The binder, a nanobody, covers a largely helical surface of the small acid-soluble spore protein SspI from the Terrabacteria group, where nonpolar side chains lie beside several acidic ones. All complexes described here are models, and all binding outcomes are predictions drawn from them.

Target: MDISIREHIINNFKEDSEESIYDAIDESVKNGEEVTLPGLGVFMSIIWENSNDEDKEKLVKCLKEAL

Starting binder: QVQLQESGGGLVQAGGSLRLSCAASGNVSIIKEMGWYRQAPGKERELVASITRGGSTNYADSVKGRFTISRDNAKNTVYLQMNSLKPEDTAVYYCAAAMPLAYDPSGFTLEYVGYWGQGTQVTVSS

Structure prediction before any mutation:
């Protein structure tokens, strides 16, 4: 039976420190090419689900300005 | 960055054993899966074995029952115990670590290598 991407990512990072998660994101963005995009998407989904409206607006503004 | 350093390769007669080691250094906290590839002369590099941080293992069919992968989390080191060696096991063996945010439905992601070692030669004489 296949493990879902969400379950896989959560299991791999739930015991990590904030510093370790930061470093994984940074490495993936800088050197991961296409293979890490789904995992980054899971992280973004988790952040979104657990953010209030004010923080969501800040994320969208930052993203829009960079697009 | 992650650096991987292999050791333990060498020359051994058929039927013998070798134990390879791979020590990880640098930003090791991001490593979720490590393992071994090998490349024989004139052939493509192939996955031999991998182990996840949680201890799940995966093996190529050609080495099942003969090779055992294990890890020591305190030392950030993985080992490949190679028993009942055959001449066809002759290859350069490369330590590998997966990209930390890679995904595969199997739960084994070492097809997406982010970091390679320099390789260690294993030669099995008949």
């Amino acid at each position: 039976m296949d493990i879902s991407i969400r379950e896989h990512i959560i299991n791999n990072f739930k015991e990590d420190s904030e510093e370790s998660i930061y470093d994984a994101i940074d490495e993936s963005v800088k050197n991961g090419e296409e293979v890490t995009l789904p995992g980054l998407g899971v992280f973004m989904s988790i952040i979104w689900e657990n953010s209030n409206d004010e923080d969501k607006e800040k994320l969208v503004k930052c993203l829009k300005e960079a697009l | 960055q992650v650096q991987l350093q292999e050791s333990g390769g060498g020359l051994v007669q058929a039927g013998g054993s070798l134990r390879l080691s791979c020590a990880a250094s640098g930003n090791v906290s991001i490593i979720k899966e490590m393992g071994w590839y090998r490349q024989a002369p004139g052939k493509e590099r192939e996955l031999v074995a991998s182990i996840t941080r949680g201890g799940s293992t995966n093996y190529a069919d050609s080495v099942k029952g003969r090779f055992t992968i294990s890890r020591d989390n305190a030392k950030n080191t993985v080992y490949l115990q190679m028993n009942s060696l055959k001449p066809e096991d002759t290859a350069v063996y490369y330590c590998a670590a997966a990209m930390p945010l890679a995904y595969d439905p199997s739960g084994f992601t070492l097809e997406y290598v982010g970091y390679w070692g320099q390789g260690t030669q294993v030669t099995v004489s008949s």

Numbering runs sequentially along each chain rather than by an antibody scheme. Mutations are always in the binder, and each variant is built on the best design so far.

## Variant 1: P100W and T109S

In CDR3, Pro100 rests on target Ala24, while Thr109 grazes target His8. Predicted affinity after both mutations is sharply reduced. No reliable pose emerges; tryptophan may be too bulky for the space against the helix.

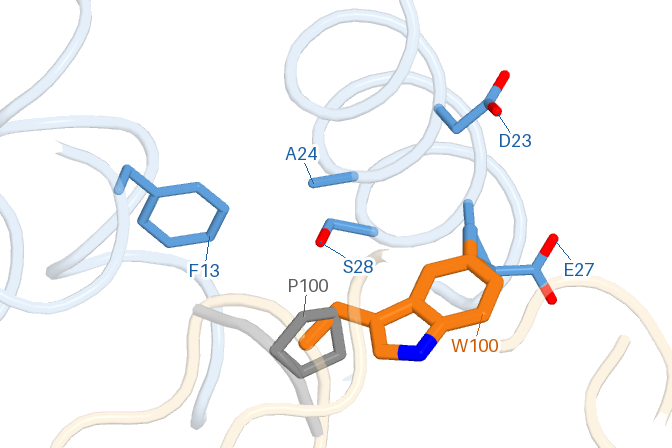
P100W near target Phe13, Ala24 and Glu27, with the old side chain gray, the new one orange and target residues blue. Dashes in these pictures mark polar contacts in a single prediction; the text goes by what most predictions agree on, which may be fewer bonds.

## Variant 2: N27H and S106E

Asn27 in CDR1 lies against target Asp23, and Ser106 in CDR3 brushes target Ile3. This mutant is expected to bind less avidly than the starting design. Its placement is uncertain, leaving the loss unexplained.

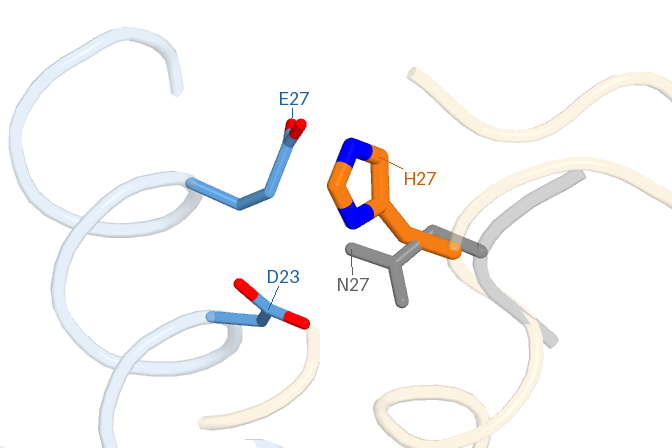
N27H beside target Asp23 and Glu27.

## Variant 3: M99L and L101D

Met99 touches target Thr36, while Leu101 sits in a pocket of target Ile9, Phe13, Ser28, Thr36, Gly39, Leu40 and Phe43. The variant is a weaker predicted binder, with no dependable pose. Burying a carboxylate in this mostly nonpolar pocket is probably costly.

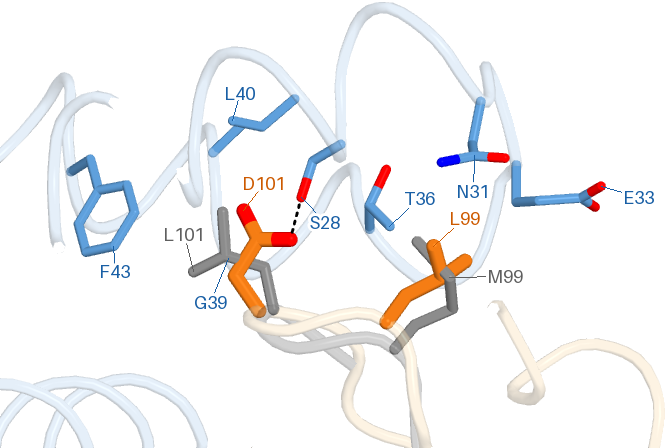
L101D and M99L among target Ser28, Thr36, Leu40 and Phe43.

## Variant 4: R53D and P105N

Arg53 in CDR2 forms a salt bridge with target Asp16. Pro105 contacts target Asp2 and shares a backbone hydrogen bond with target Ile3. The variant is computed to bind worse, and its position is unresolved. Charge reversal could turn attraction to Asp16 into repulsion, and losing proline may loosen CDR3.

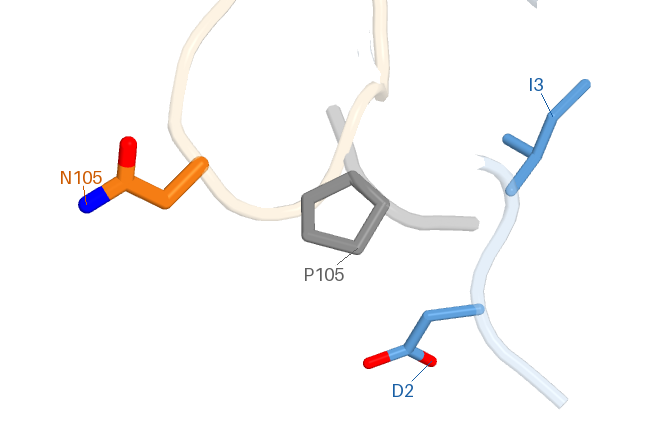
P105N near target Asp2 and Ile3, with the variant laid onto the earlier design's pose.

## Variant 5: A102N and D104E

The backbone of Ala102 hydrogen-bonds to target His8, and Asp104 only skims target Ile3. With both side chains enlarged, predicted binding is looser. No convincing complex results, so the cause is unclear.

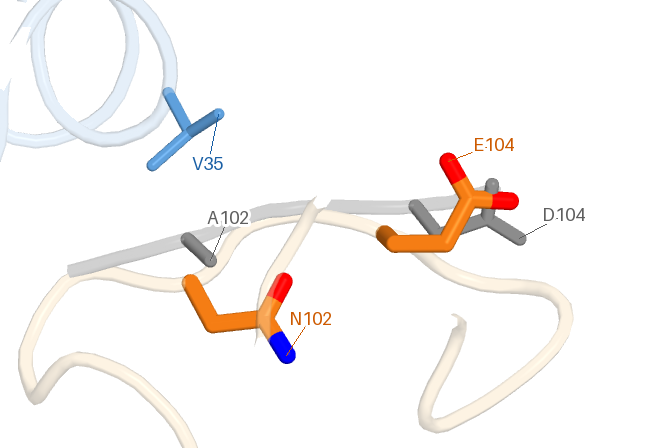
A102N and D104E near target Val35.

## Variant 6: L101Y and Y103G

Leu101 fills the pocket, while Tyr103 lies along target Ser4, Ile5 and His8 and hydrogen-bonds to the backbone of target Ile3 and Ile5. According to the model, these mutations greatly decrease binding, leaving no settled pose. Tyrosine may overfill the pocket, while glycine removes a broad packing surface.

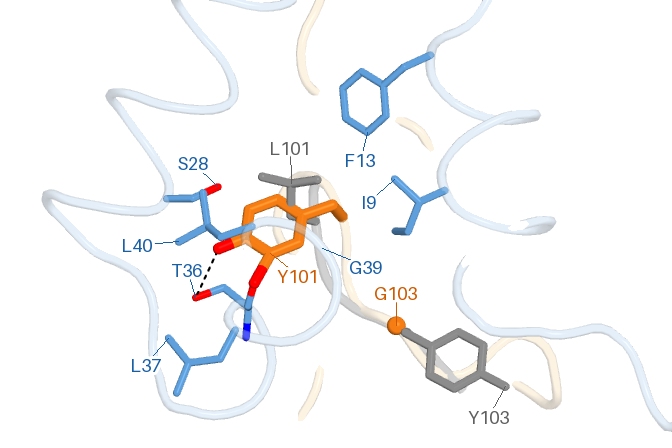
L101Y and Y103G with target Ile9, Phe13, Thr36 and Leu40.

## Variant 7: L101I and P105L

The pocket leucine becomes its isomer, and the proline beside target Asp2 and Ile3 becomes leucine. Predicted affinity falls steeply, and the binder cannot be placed reliably. Both changes keep nonpolar character, suggesting that side-chain shape or loop rigidity matters.

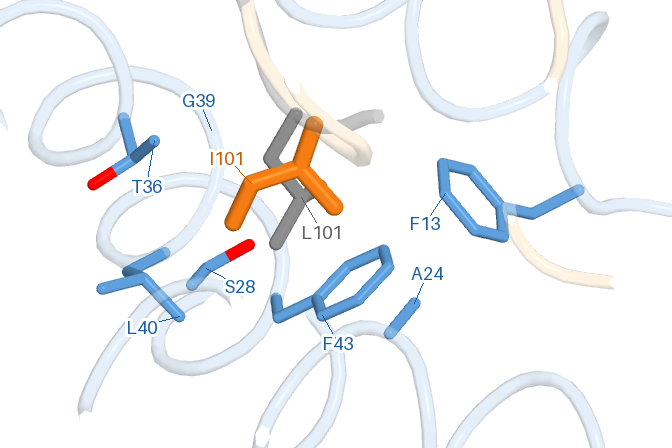
L101I among target Phe13, Ser28, Leu40 and Phe43.

## Variant 8: M99L and F108M

Met99 rests on target Thr36, whereas Phe108 has no consistent target contact. The mutant should bind less avidly, by prediction, and its pose is doubtful. Leucine may fit poorly at 99, or Phe108 may support the loop's conformation.

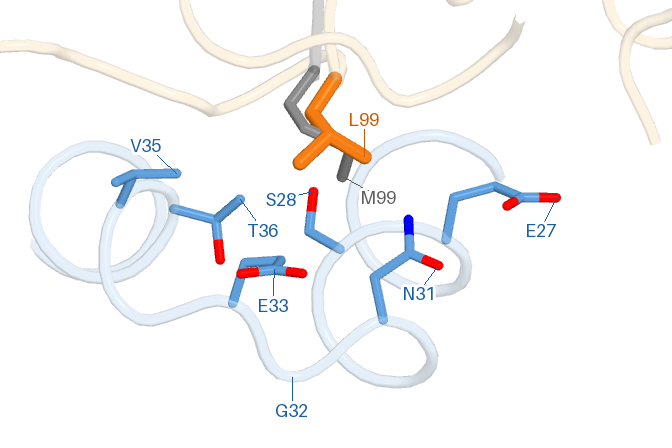
M99L near target Ser28, Asn31 and Thr36.

## Variant 9: S29E and Y112T

Ser29 in CDR1 hydrogen-bonds to target Ser20, and Tyr112 in CDR3 leans on target Val35. This variant is a stronger predicted binder and becomes the best design so far.

Glu29 packs against Ser20 and hydrogen-bonds to both the side chain and backbone of target Ser17, which may offset its proximity to the like-charged target Asp16. Thr112 hardly reaches Val35, but binder Ala102 now meets it. Binder Met99 gains target Asn31, Leu101 trades target Thr36 for Ile25, and Tyr103 loses target Ser4 and its bond to Ile5. Either mutation could drive the gain.

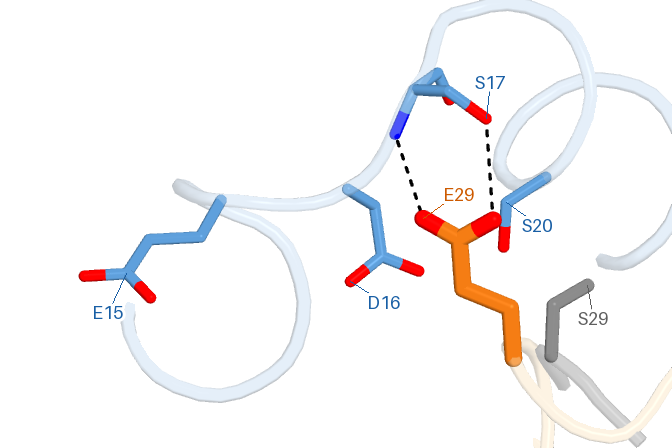
S29E beside target Asp16, Ser17 and Ser20.

## Variant 10: A102L and T112M

Ala102 now packs against target Val35, which Thr112 only grazes. The variant is predicted to bind worse and is dropped. Both new side chains touch Val35, and Leu102 also contacts target Thr36 and, through its backbone, His8. However, binder Met99 loses Thr36, and Tyr103 loses a backbone hydrogen bond with Val35. The added bulk may displace its neighbours.

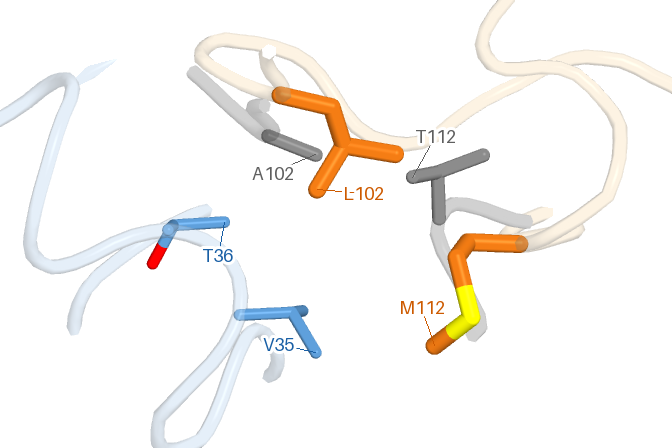
A102L and T112M at target Val35 and Thr36.

## Variant 11: M99I and Y115R

Met99 touches target Glu27, Asn31 and Thr36, while Tyr115, in CDR3, hydrogen-bonds to Glu27. With both replaced, modelled binding is tighter, and the pair is carried forward.

Ile99 packs against target Ser28, Asn31 and Thr36, and Arg115 forms a salt bridge with Glu27. Binder Pro100 gains contact with Glu27, while Asn27 and the Leu101 backbone gain hydrogen bonds to target Asp23 and Ser28, respectively. Closer seating and charge pairing may both contribute.

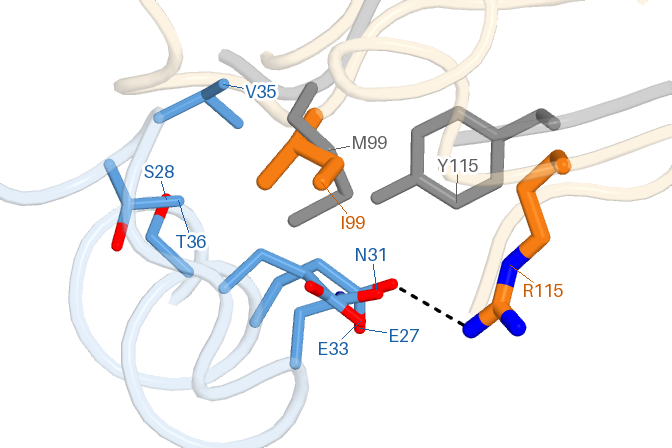
M99I and Y115R near target Glu27, Ser28, Asn31 and Thr36.

## Variant 12: L101N and D104V

Leu101 occupies the pocket, and Asp104 now lightly touches target Val35. In the model, these mutations decrease binding. Val104 packs against Val35, and Asn101 adds hydrogen bonds to target Ser28 and Gly39 but loses target Ile9, Phe13 and Ile25. The polar bonds apparently cannot replace that nonpolar packing, although D104V may share responsibility.

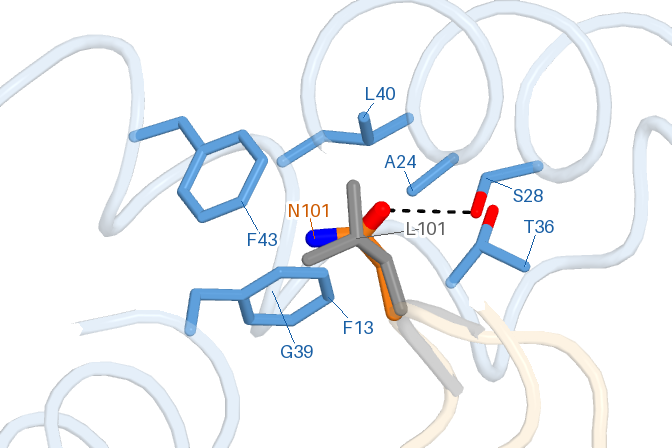
L101N among target Phe13, Ser28, Gly39 and Phe43.

## Variant 13: I99L and L101F

Ile99 lies on target Ser28, Asn31 and Thr36, next to the pocket holding Leu101. Computed affinity after the two mutations is much reduced, with no trustworthy pose. As with tyrosine, an aromatic ring may crowd the pocket, and leucine at 99 again accompanies a loss.

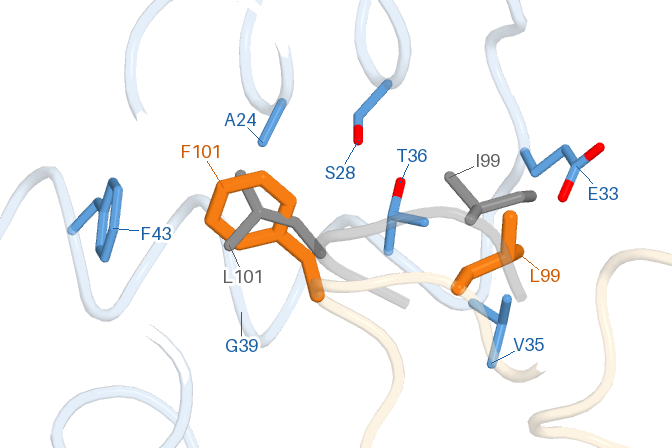
L101F and I99L near target Ser28, Thr36 and Phe43.

## Variant 14: N27D and Y103P

Asn27 hydrogen-bonds to target Asp23. Tyr103 packs against target Ile5, His8 and Pro38 and shares a backbone hydrogen bond with target Val35. This mutant is expected to bind far less avidly, and its placement is uncertain. Aspartate could repel Asp23, while proline lacks both the aromatic ring and a backbone NH.

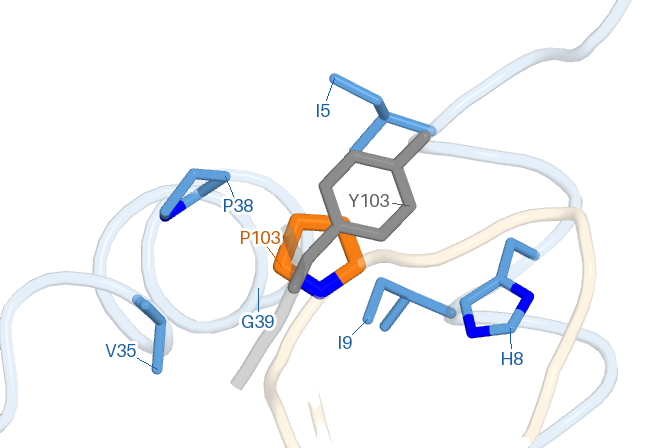
Y103P near target Ile5, His8, Val35 and Pro38.

## Variant 15: I30M and R115H

Ile30 in CDR1 lies across target Ser20, Asp23, Ala24 and Glu27, and Arg115 pairs with Glu27. The variant is a stronger predicted binder and becomes the best design so far. Met30 retains packing on Asp23, Ala24 and Glu27, and its backbone hydrogen-bonds to Ser20. His115 hydrogen-bonds to Glu27, so the salt bridge seems dispensable. Flexible methionine may seat CDR1 better, though its effect is not isolated.

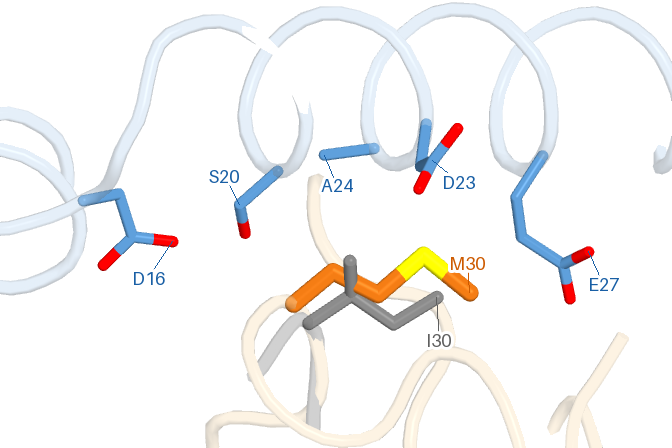
I30M along target Ser20, Asp23, Ala24 and Glu27.

## Variant 16: E29Q and I99H

Glu29 hydrogen-bonds to target Ser17 near Asp16, and Ile99 contacts target Ser28, Asn31 and Thr36. The variant is predicted to bind much worse and is not kept.

Gln29 preserves the contacts without the like charge, whereas His99 shifts from Ser28 and Asn31 to target Ala24 and Glu27. Binder Pro100 moves from Ala24 toward target Asn12 and Phe13, Lys32 loses Phe13, and Met30 loses its bond to target Ser20. This rearrangement suggests, without proving, that histidine is the disruptive change.

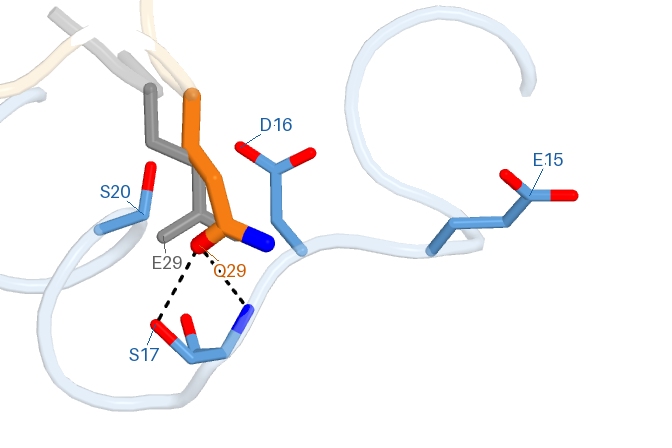
E29Q beside target Asp16, Ser17 and Ser20.

## What the target wants

The best design overall is variant 15, carrying S29E, I30M, M99I, Y112T and Y115H. It is predicted to bind far better than the starting design, with moderate confidence in the modelled interface.

Final binder: QVQLQESGGGLVQAGGSLRLSCAASGNVEMIKEMGWYRQAPGKERELVASITRGGSTNYADSVKGRFTISRDNAKNTVYLQMNSLKPEDTAVYYCAAAIPLAYDPSGFTLETVGHWGQGTQVTVSS

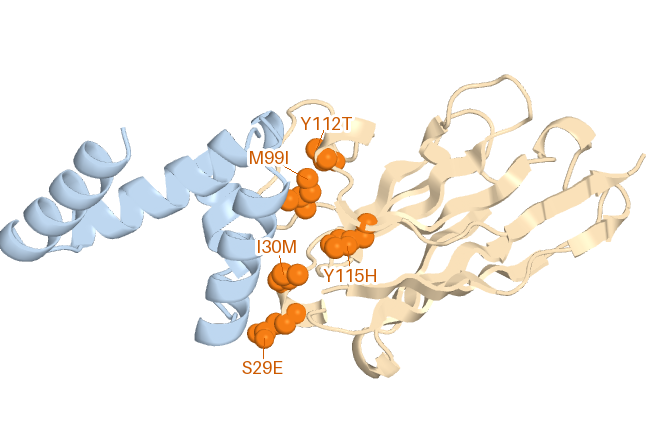
The final complex, with the target pale blue, the binder pale orange and side chains that differ from the start as orange spheres.

The predictions favor a CDR3 anchor with leucine at 101, in the target pocket lined by Ile9, Phe13, Ile25, Leu40 and Phe43. Around it, they favor isoleucine at 99, compact residues at 100, 102 and 112, and tyrosine at 103 against target Ile5, His8 and Pro38.

At the polar rim, they favor hydrogen-bond partners: binder Asn27 for target Asp23, Glu29 for Ser17, and His115 for Glu27. Binder Met30 covers the helix around target Ala24, and Lys32, never varied, pairs with target Asp16.

Because mutations came in pairs, individual preferences remain inferences. The predictions argue against charged, polar, aromatic or β-branched replacements at 101, leucine or histidine at 99, extra bulk at 100 or 102, acids at 27 or 53, and loss of Tyr103 or Pro105.